Interviewer: How does a small helical protein hold on to a surface made largely of prolines, aromatic rings and histidines, much of it in loops? That is the problem posed by this site on a methyltransferase domain-containing protein from Actinomycetes.

The target sequence is: MTASPAPEQLPEPAQFWEHAYSDSTRVWSGRPNESLVFAASPLRPGRALDLACGEGADAIWLARRGWTVTGVDISPSATRRARKGAEDAGLTPAQCRFITADLSQWSGDGTFDLVSSCFMHSPVALDRTSILRRMAQLVAPAGHLLVISHGAMPPWAPIVHGHRPFIPEDQVAELALDPQLWAITLDTRRPRQVTTPEGQDFILEDAVTVFQRL

The starting minibinder, 63 residues long, is: LKPGQKLITAKEFLDYFDVFMDMIKNGSSVESIYSKLEEVEKEIAEFQFEVLYNAVYHFIYSN

In silico complex, binder last:
Amino acid sequence: MTASPAPEQLPEPAQFWEHAYSDSTRVWSGRPNESLVFAASPLRPGRALDLACGEGADAIWLARRGWTVTGVDISPSATRRARKGAEDAGLTPAQCRFITADLSQWSGDGTFDLVSSCFMHSPVALDRTSILRRMAQLVAPAGHLLVISHGAMPPWAPIVHGHRPFIPEDQVAELALDPQLWAITLDTRRPRQVTTPEGQDFILEDAVTVFQRL
Amino acid sequence: LKPGQKLITAKEFLDYFDVFMDMIKNGSSVESIYSKLEEVEKEIAEFQFEVLYNAVYHFIYSN
Repeated sequence: MTASPAPEQLPEPAQFWEHAYSDSTRVWSGRPNESLVFAASPLRPGRALDLACGEGADAIWLARRGWTVTGVDISPSATRRARKGAEDAGLTPAQCRFITADLSQWSGDGTFDLVSSCFMHSPVALDRTSILRRMAQLVAPAGHLLVISHGAMPPWAPIVHGHRPFIPEDQVAELALDPQLWAITLDTRRPRQVTTPEGQDFILEDAVTVFQRL
Repeated sequence: LKPGQKLITAKEFLDYFDVFMDMIKNGSSVESIYSKLEEVEKEIAEFQFEVLYNAVYHFIYSN
């Protein structure tokens, strides 16, 4: 009997995400997240880090707004598509670059005026809170940590026998950043229109939290 | 394990995941996808189902 039952019974994060990206030509919409556009538009561009950037839509949008962007994703297929998308948008690697790395092990290099995490929900083996706390250390003084996640599930949405999706109920309490070092400049809920696979439109909620490093 | 549930392999997990990704790609209704999730809930270990459920939610409701 082995002492380590979990690894053979769930895919590793890199295996899962590369599987998800390698079987499709495009997984996501290609549009930036509306809540990112909302929260980041008032900020003065500088250096940005996009955590779990996927196919790059958010990173590319930030770069087109004048940010110098680094996107990080665990999937080589995702970052390859992100680089192609940035090239197609007329961006240079100096404006928008992508790193294939596991955020649980990646320590980063330098500091950033914005660190963003949009829907960084991995169903397999991801300590989101630990990663976000470590990545917060890369935020320059006066810079921002932007966290966007799913808000509360609407009461009319179907569920399976009490199972709940990974929805943080209180991102501020979950991250527990030191209030002597961080101010909360935004903590709000925003409606987001989602189109289901069958083409039906729903209004879901995004949880949008912005921390500023003091 | 509850009666009828199995402890599956990582490869079998990905096979289940692919069923749902095919349903999404082919435009299946959310109701059909969740009905299939109810079937799978009875077939696999709870912790594996929790992971699968959250994966399917993520791919339906994220941008």

Designer: Structures and outcomes alike are computed rather than measured, with each mutation's effect inferred from how a prediction model rates the interface.

Interviewer: Take L14Y, in the binder's first helix. Is this mutant predicted to be the better binder?

Designer: No, far worse. Leucine lies against target P11, Q15 and H19. Tyrosine gives up Q15 and reaches F16, hydrogen bonding to its backbone, while binder A10 loses target L10 and P11. The larger ring probably displaces its neighbors.

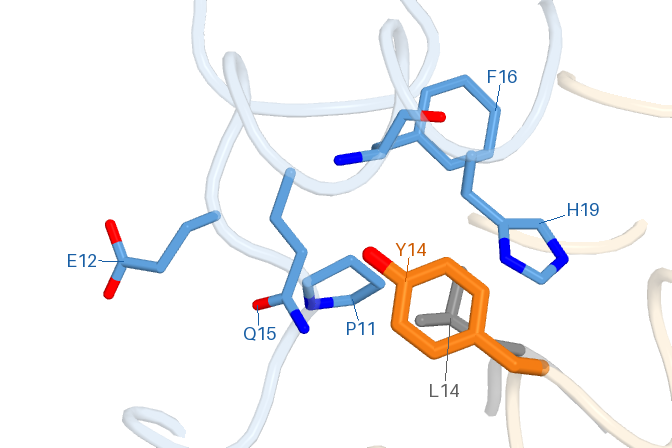
L14Y beside target P11, Q15, F16 and H19, with the old side chain gray, the new one orange and the target blue. Dashes in these pictures mark polar contacts in a single prediction; the text goes by what most predictions agree on, which may be fewer bonds.

Interviewer: Choose a label for Y61F with S62G, ending the third helix: beneficial, detrimental or neutral.

Designer: Neutral, in the prediction. Phenylalanine keeps tyrosine's contact with target L204 and backbone hydrogen bond to R192, and adds W156 and F202. Glycine loses serine's hydrogen bond to target H150 and only grazes W28. Gain and loss may cancel, and the starting sequence remains the working design.

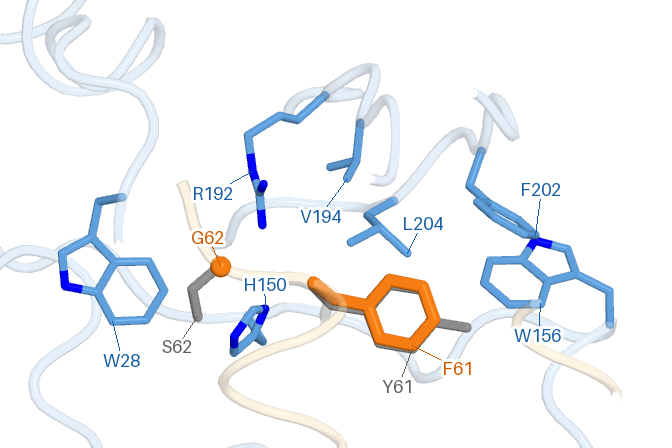
Y61F and S62G among target W28, H150, W156, R192, F202 and L204.

Interviewer: Does E41K with F59M reduce the expected affinity?

Designer: Yes, it does. In the second helix, glutamate hydrogen bonds to target H161 and H163, whereas lysine bonds to the H161 backbone and rests against H163. In the third, phenylalanine nestles among target F16, W17, A20, V27 and W28, but methionine retains only W28. Loosening that aromatic cluster is a plausible cause, though the mutations aren't separated.

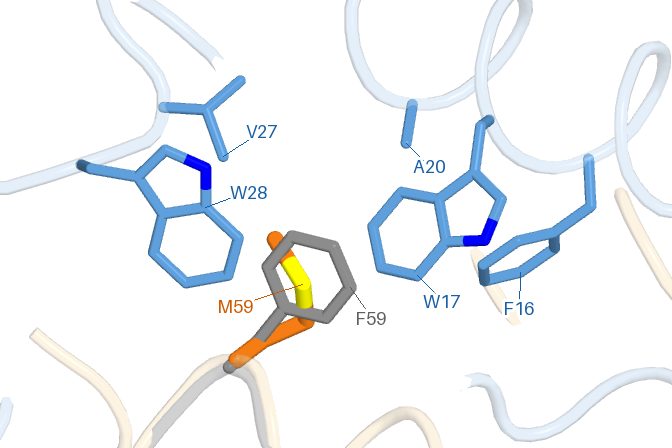
F59M with target F16, W17, A20, V27 and W28.

Interviewer: Is L14Y with I24E better, worse or the same as the working design?

Designer: Much worse, as modelled. The mutant has no reliable placement, so its contacts can't be read. Binder I24, late in the first helix, normally touches target P197, a nonpolar partner ill suited to glutamate. But L14Y is already costly alone, so I24E's share is unknown.

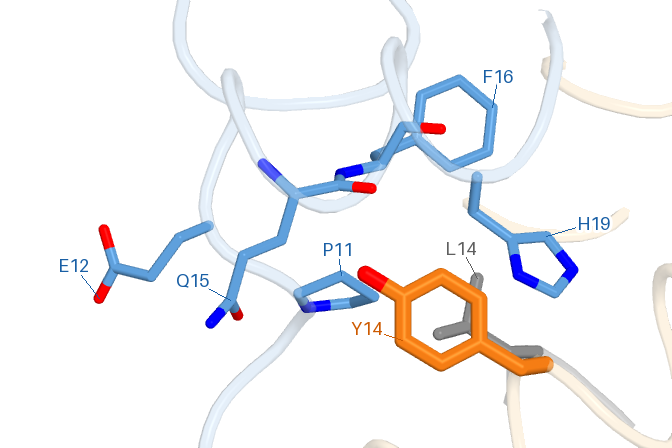
L14Y with target P11, E12, Q15, F16 and H19.

Interviewer: Is E50S, in the third helix, predicted to bind better?

Designer: No, comparably. Glutamate hydrogen bonds to target H163, which the shorter serine hardly reaches. That bond seems dispensable, perhaps because water can substitute for it.

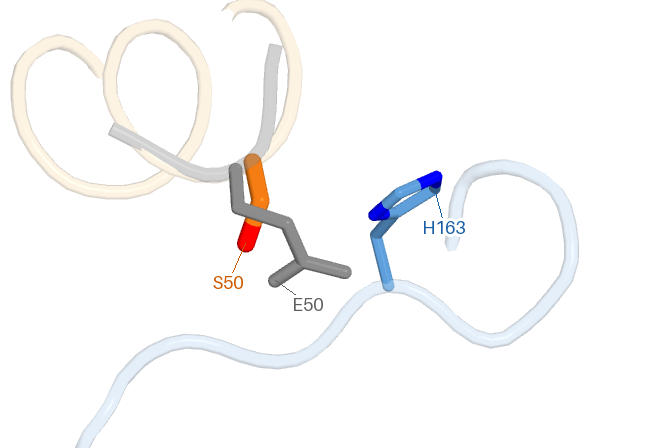
E50S beside target H163.

Interviewer: Which label fits I24F with G27M, in the loop just beyond it?

Designer: Strongly detrimental, by the prediction. Phenylalanine meets target P197 as isoleucine does, and methionine leans on that proline, which glycine only brushes. Elsewhere, binder S29 loses target E198 and binder H58 loses target W28. Added bulk may shift the binder, or the turn may need glycine's flexibility.

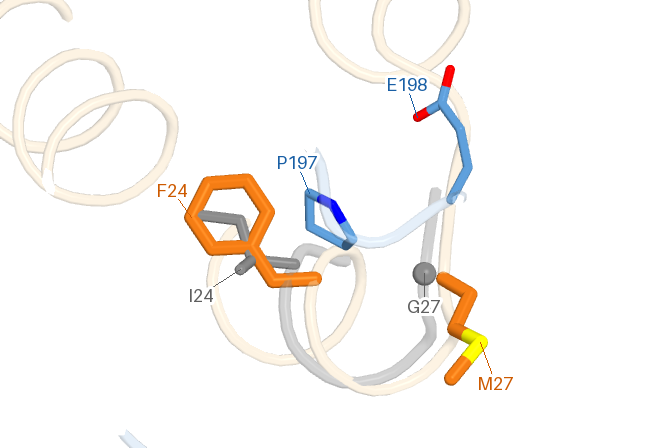
I24F and G27M near target P197 and E198.

Interviewer: Does L14P lower the predicted affinity?

Designer: Yes, sharply. Proline keeps target H19 but loses P11 and Q15. It also lacks the backbone NH that a helix uses for hydrogen bonding. With tyrosine faring badly too, I infer that this position needs both leucine's fit and a regular helix.

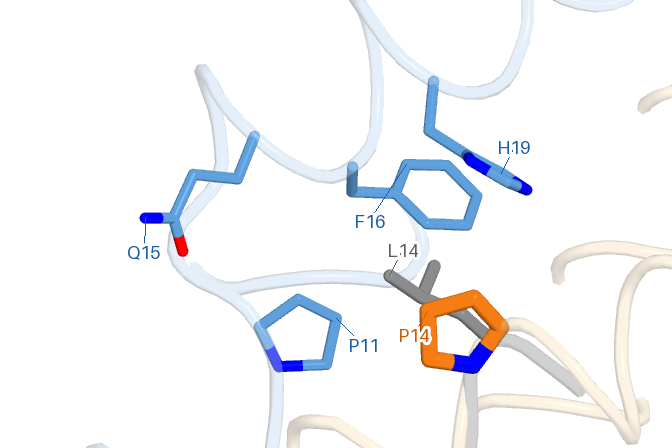
L14P with target P11, Q15, F16 and H19.

Interviewer: And L14Y with N54D, in the third helix: better, worse or the same?

Designer: Far worse in the model. Tyrosine again bonds to the backbone of target F16, and binder A10 loses its backbone hydrogen bond with target E8. Asparagine at 54 touches target P165 and bonds to the F166 backbone, while aspartate sits against P123 and F166 and bonds to H163. Whatever it contributes, it doesn't offset the tyrosine.

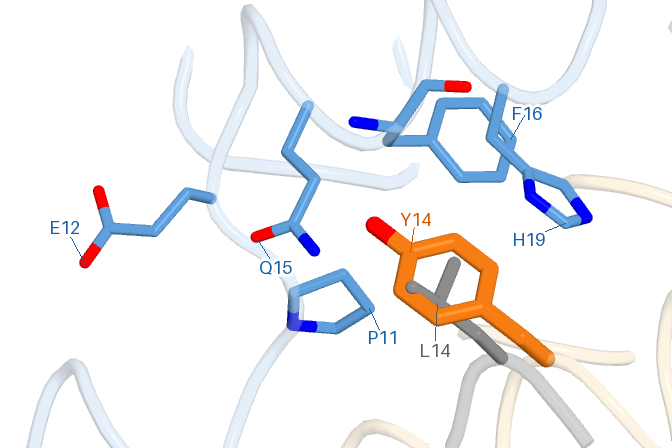
L14Y in this double mutant, beside target P11, E12, Q15, F16 and H19.

Interviewer: Is Q48L, early in the third helix, expected to be the better binder?

Designer: No, far worse. Glutamine hydrogen bonds to the backbone of target Q9. Leucine can't, and finds no lasting contact, while neighboring binder F47 loses Q9 too. The amide probably helps pin the target's N-terminal segment.

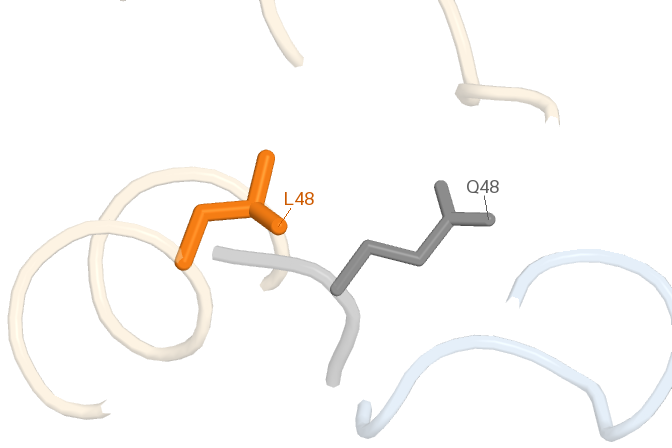
Q48L, with the old binder laid onto the new pose and no target residue close enough to draw.

Interviewer: How would you label I24M with L37M?

Designer: Detrimental, as computed. Isoleucine rests on target P197, and leucine, in the second helix, on target V160. Each methionine merely skims its partner. Branched side chains may hold these contacts more steadily, though either mutation could be responsible.

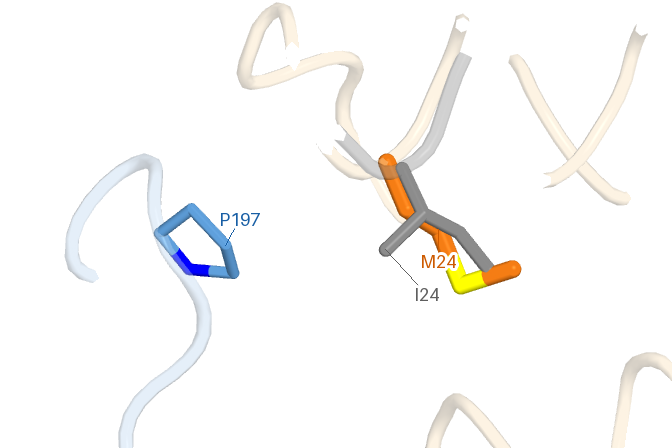
I24M beside target P197.

Interviewer: Does F49T, in the third helix, reduce the modelled affinity?

Designer: No, it raises it. Phenylalanine lies against target V160 and H163, and threonine has no steady target contact. Elsewhere, binder N54 gains target P123 and binder I60 gains target P197, while binder Y53 loses target R164 and P165. Removing the ring may let the helix settle differently, but the contacts don't clearly explain the gain. F49T enters the working design.

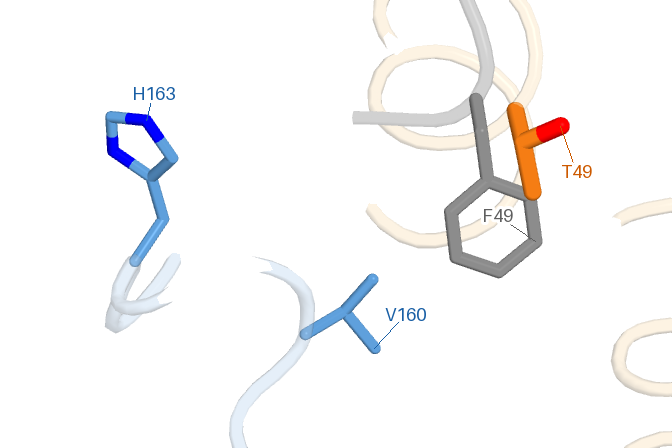
F49T with target V160 and H163.

Interviewer: Against that design, is L14V with E50R better, worse or the same?

Designer: The prediction is much worse. Valine keeps target P11 and H19 but loses Q15. Arginine touches target H163 without glutamate's hydrogen bond. Since serine at 50 is tolerated in the starting design, I suspect valine, which is shorter than leucine and less suited to helices. The new positive charge could also matter.

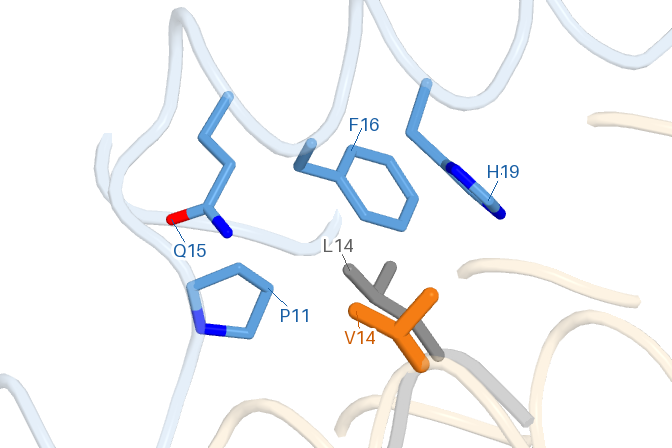
L14V with target P11, Q15, F16 and H19.

Interviewer: Is F13I with H58M predicted to bind better?

Designer: Yes, better. In the first helix, isoleucine keeps phenylalanine's contacts with target L10 and P11 but drops F16. In the third, histidine touches target W17 and W28, and methionine reaches beyond them to H121, S122, P123 and F166. A flexible nonpolar chain may fill that ring-lined space more fully, though neither mutation appears alone. Both join F49T in the working design.

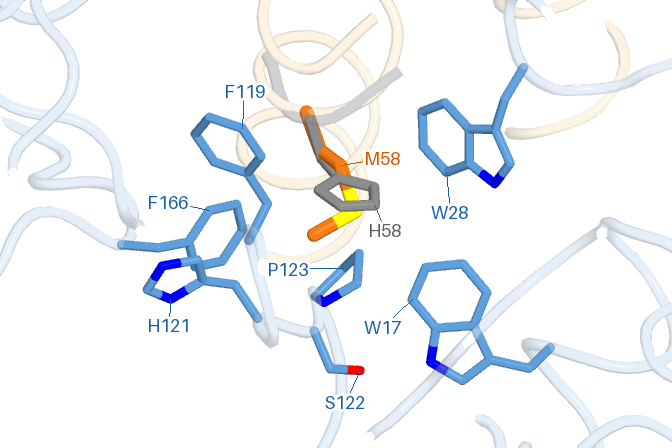
H58M among target W17, W28, H121, S122, P123 and F166.

Interviewer: Beneficial, detrimental or neutral for A10W with E38L?

Designer: Heavily detrimental in the prediction. In the first helix, tryptophan keeps alanine's backbone bond with target E8 and its contacts with L10 and P11, and adds Q15. In the second, glutamate only brushes target V160 and H161, and leucine makes no stable contact. Meanwhile binder L14 loses target Q15 and binder M58 loses target W28. The indole may crowd the interface, but E38L could share the blame.

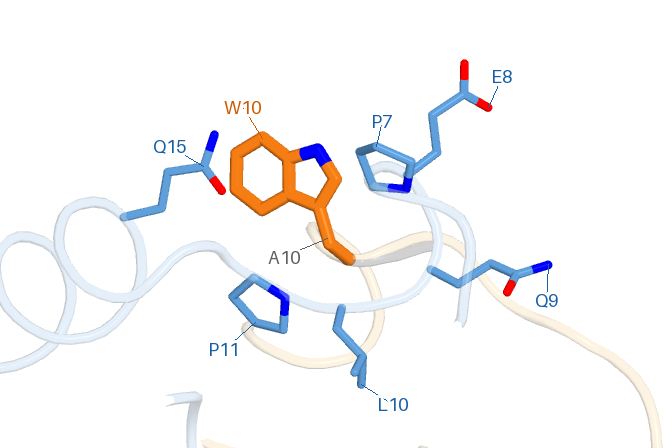
A10W with target E8, Q9, L10, P11 and Q15.

Interviewer: Does L7K, in the loop before the first helix, reduce the expected affinity?

Designer: No, it leaves it about as is. Leucine rests on target Q9, which lysine scarcely touches. That contact seems peripheral, and the working design keeps leucine.

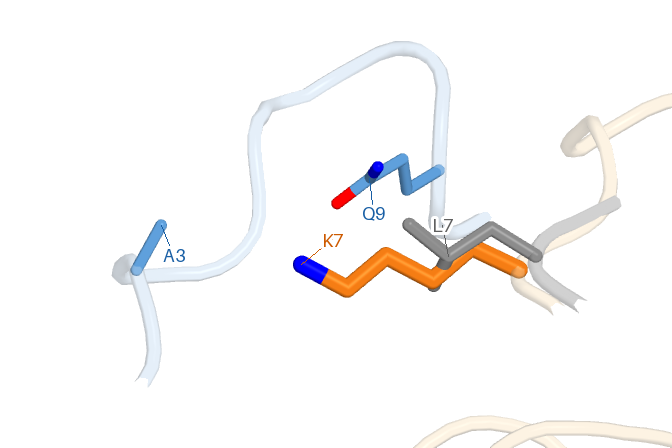
L7K near target A3 and Q9.

Interviewer: Is I24Y with S29I, in the loop before the second helix, better, worse or the same?

Designer: Far worse, as modelled, with no trustworthy binding arrangement. In the working design, binder I24 meets target P197 and binder S29 meets target E198. A bulkier ring and a greasy side chain beside a carboxylate could each be unwelcome, but there are no new contacts to judge by.

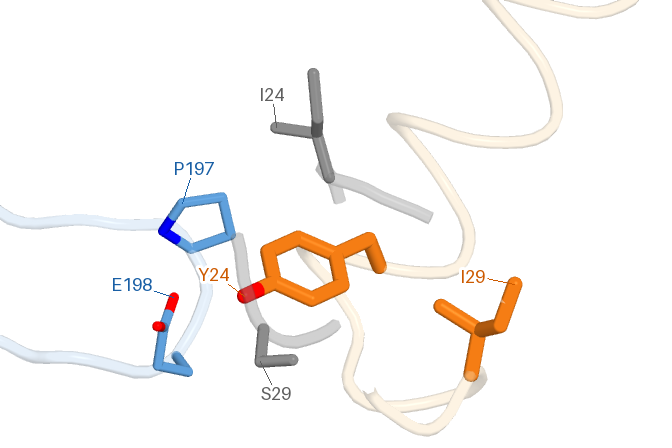
I24Y and S29I laid onto the earlier design's pose, beside target P197 and E198.

Interviewer: Which design comes out best overall?

Designer: The one carrying F13I, F49T and H58M, which is predicted to bind better than the start and has a confidently modelled interface.

Its sequence is: LKPGQKLITAKEILDYFDVFMDMIKNGSSVESIYSKLEEVEKEIAEFQTEVLYNAVYMFIYSN

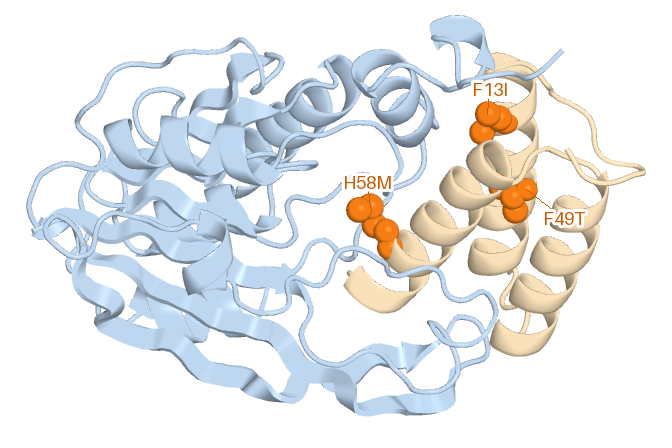
The whole final complex, with the target pale blue, the binder pale orange and the side chains that differ from the start as orange spheres.

Interviewer: So what does this target want from a binder?

Designer: The clearest preferences come from single mutations. The predictions favor leucine at binder position 14, against target P11, Q15 and H19, and glutamine at 48, bonding to the target's Q9 backbone. At 49 they favor small threonine over phenylalanine.

Paired mutations give more tentative support to methionine at 58 together with isoleucine at 13, and to keeping phenylalanine at 59 by target W17 and W28. They also suggest keeping alanine at 10 and isoleucine at 24, the latter against target P197. Lysine at 7, serine at 50 and phenylalanine at 61 with glycine at 62 appear tolerated.

The predictions argue against tyrosine or proline at 14, leucine at 48 and, less certainly, extra bulk at 10 or around 24 to 29. An added contact doesn't help them reliably, since large side chains here often gain one while their neighbors lose others.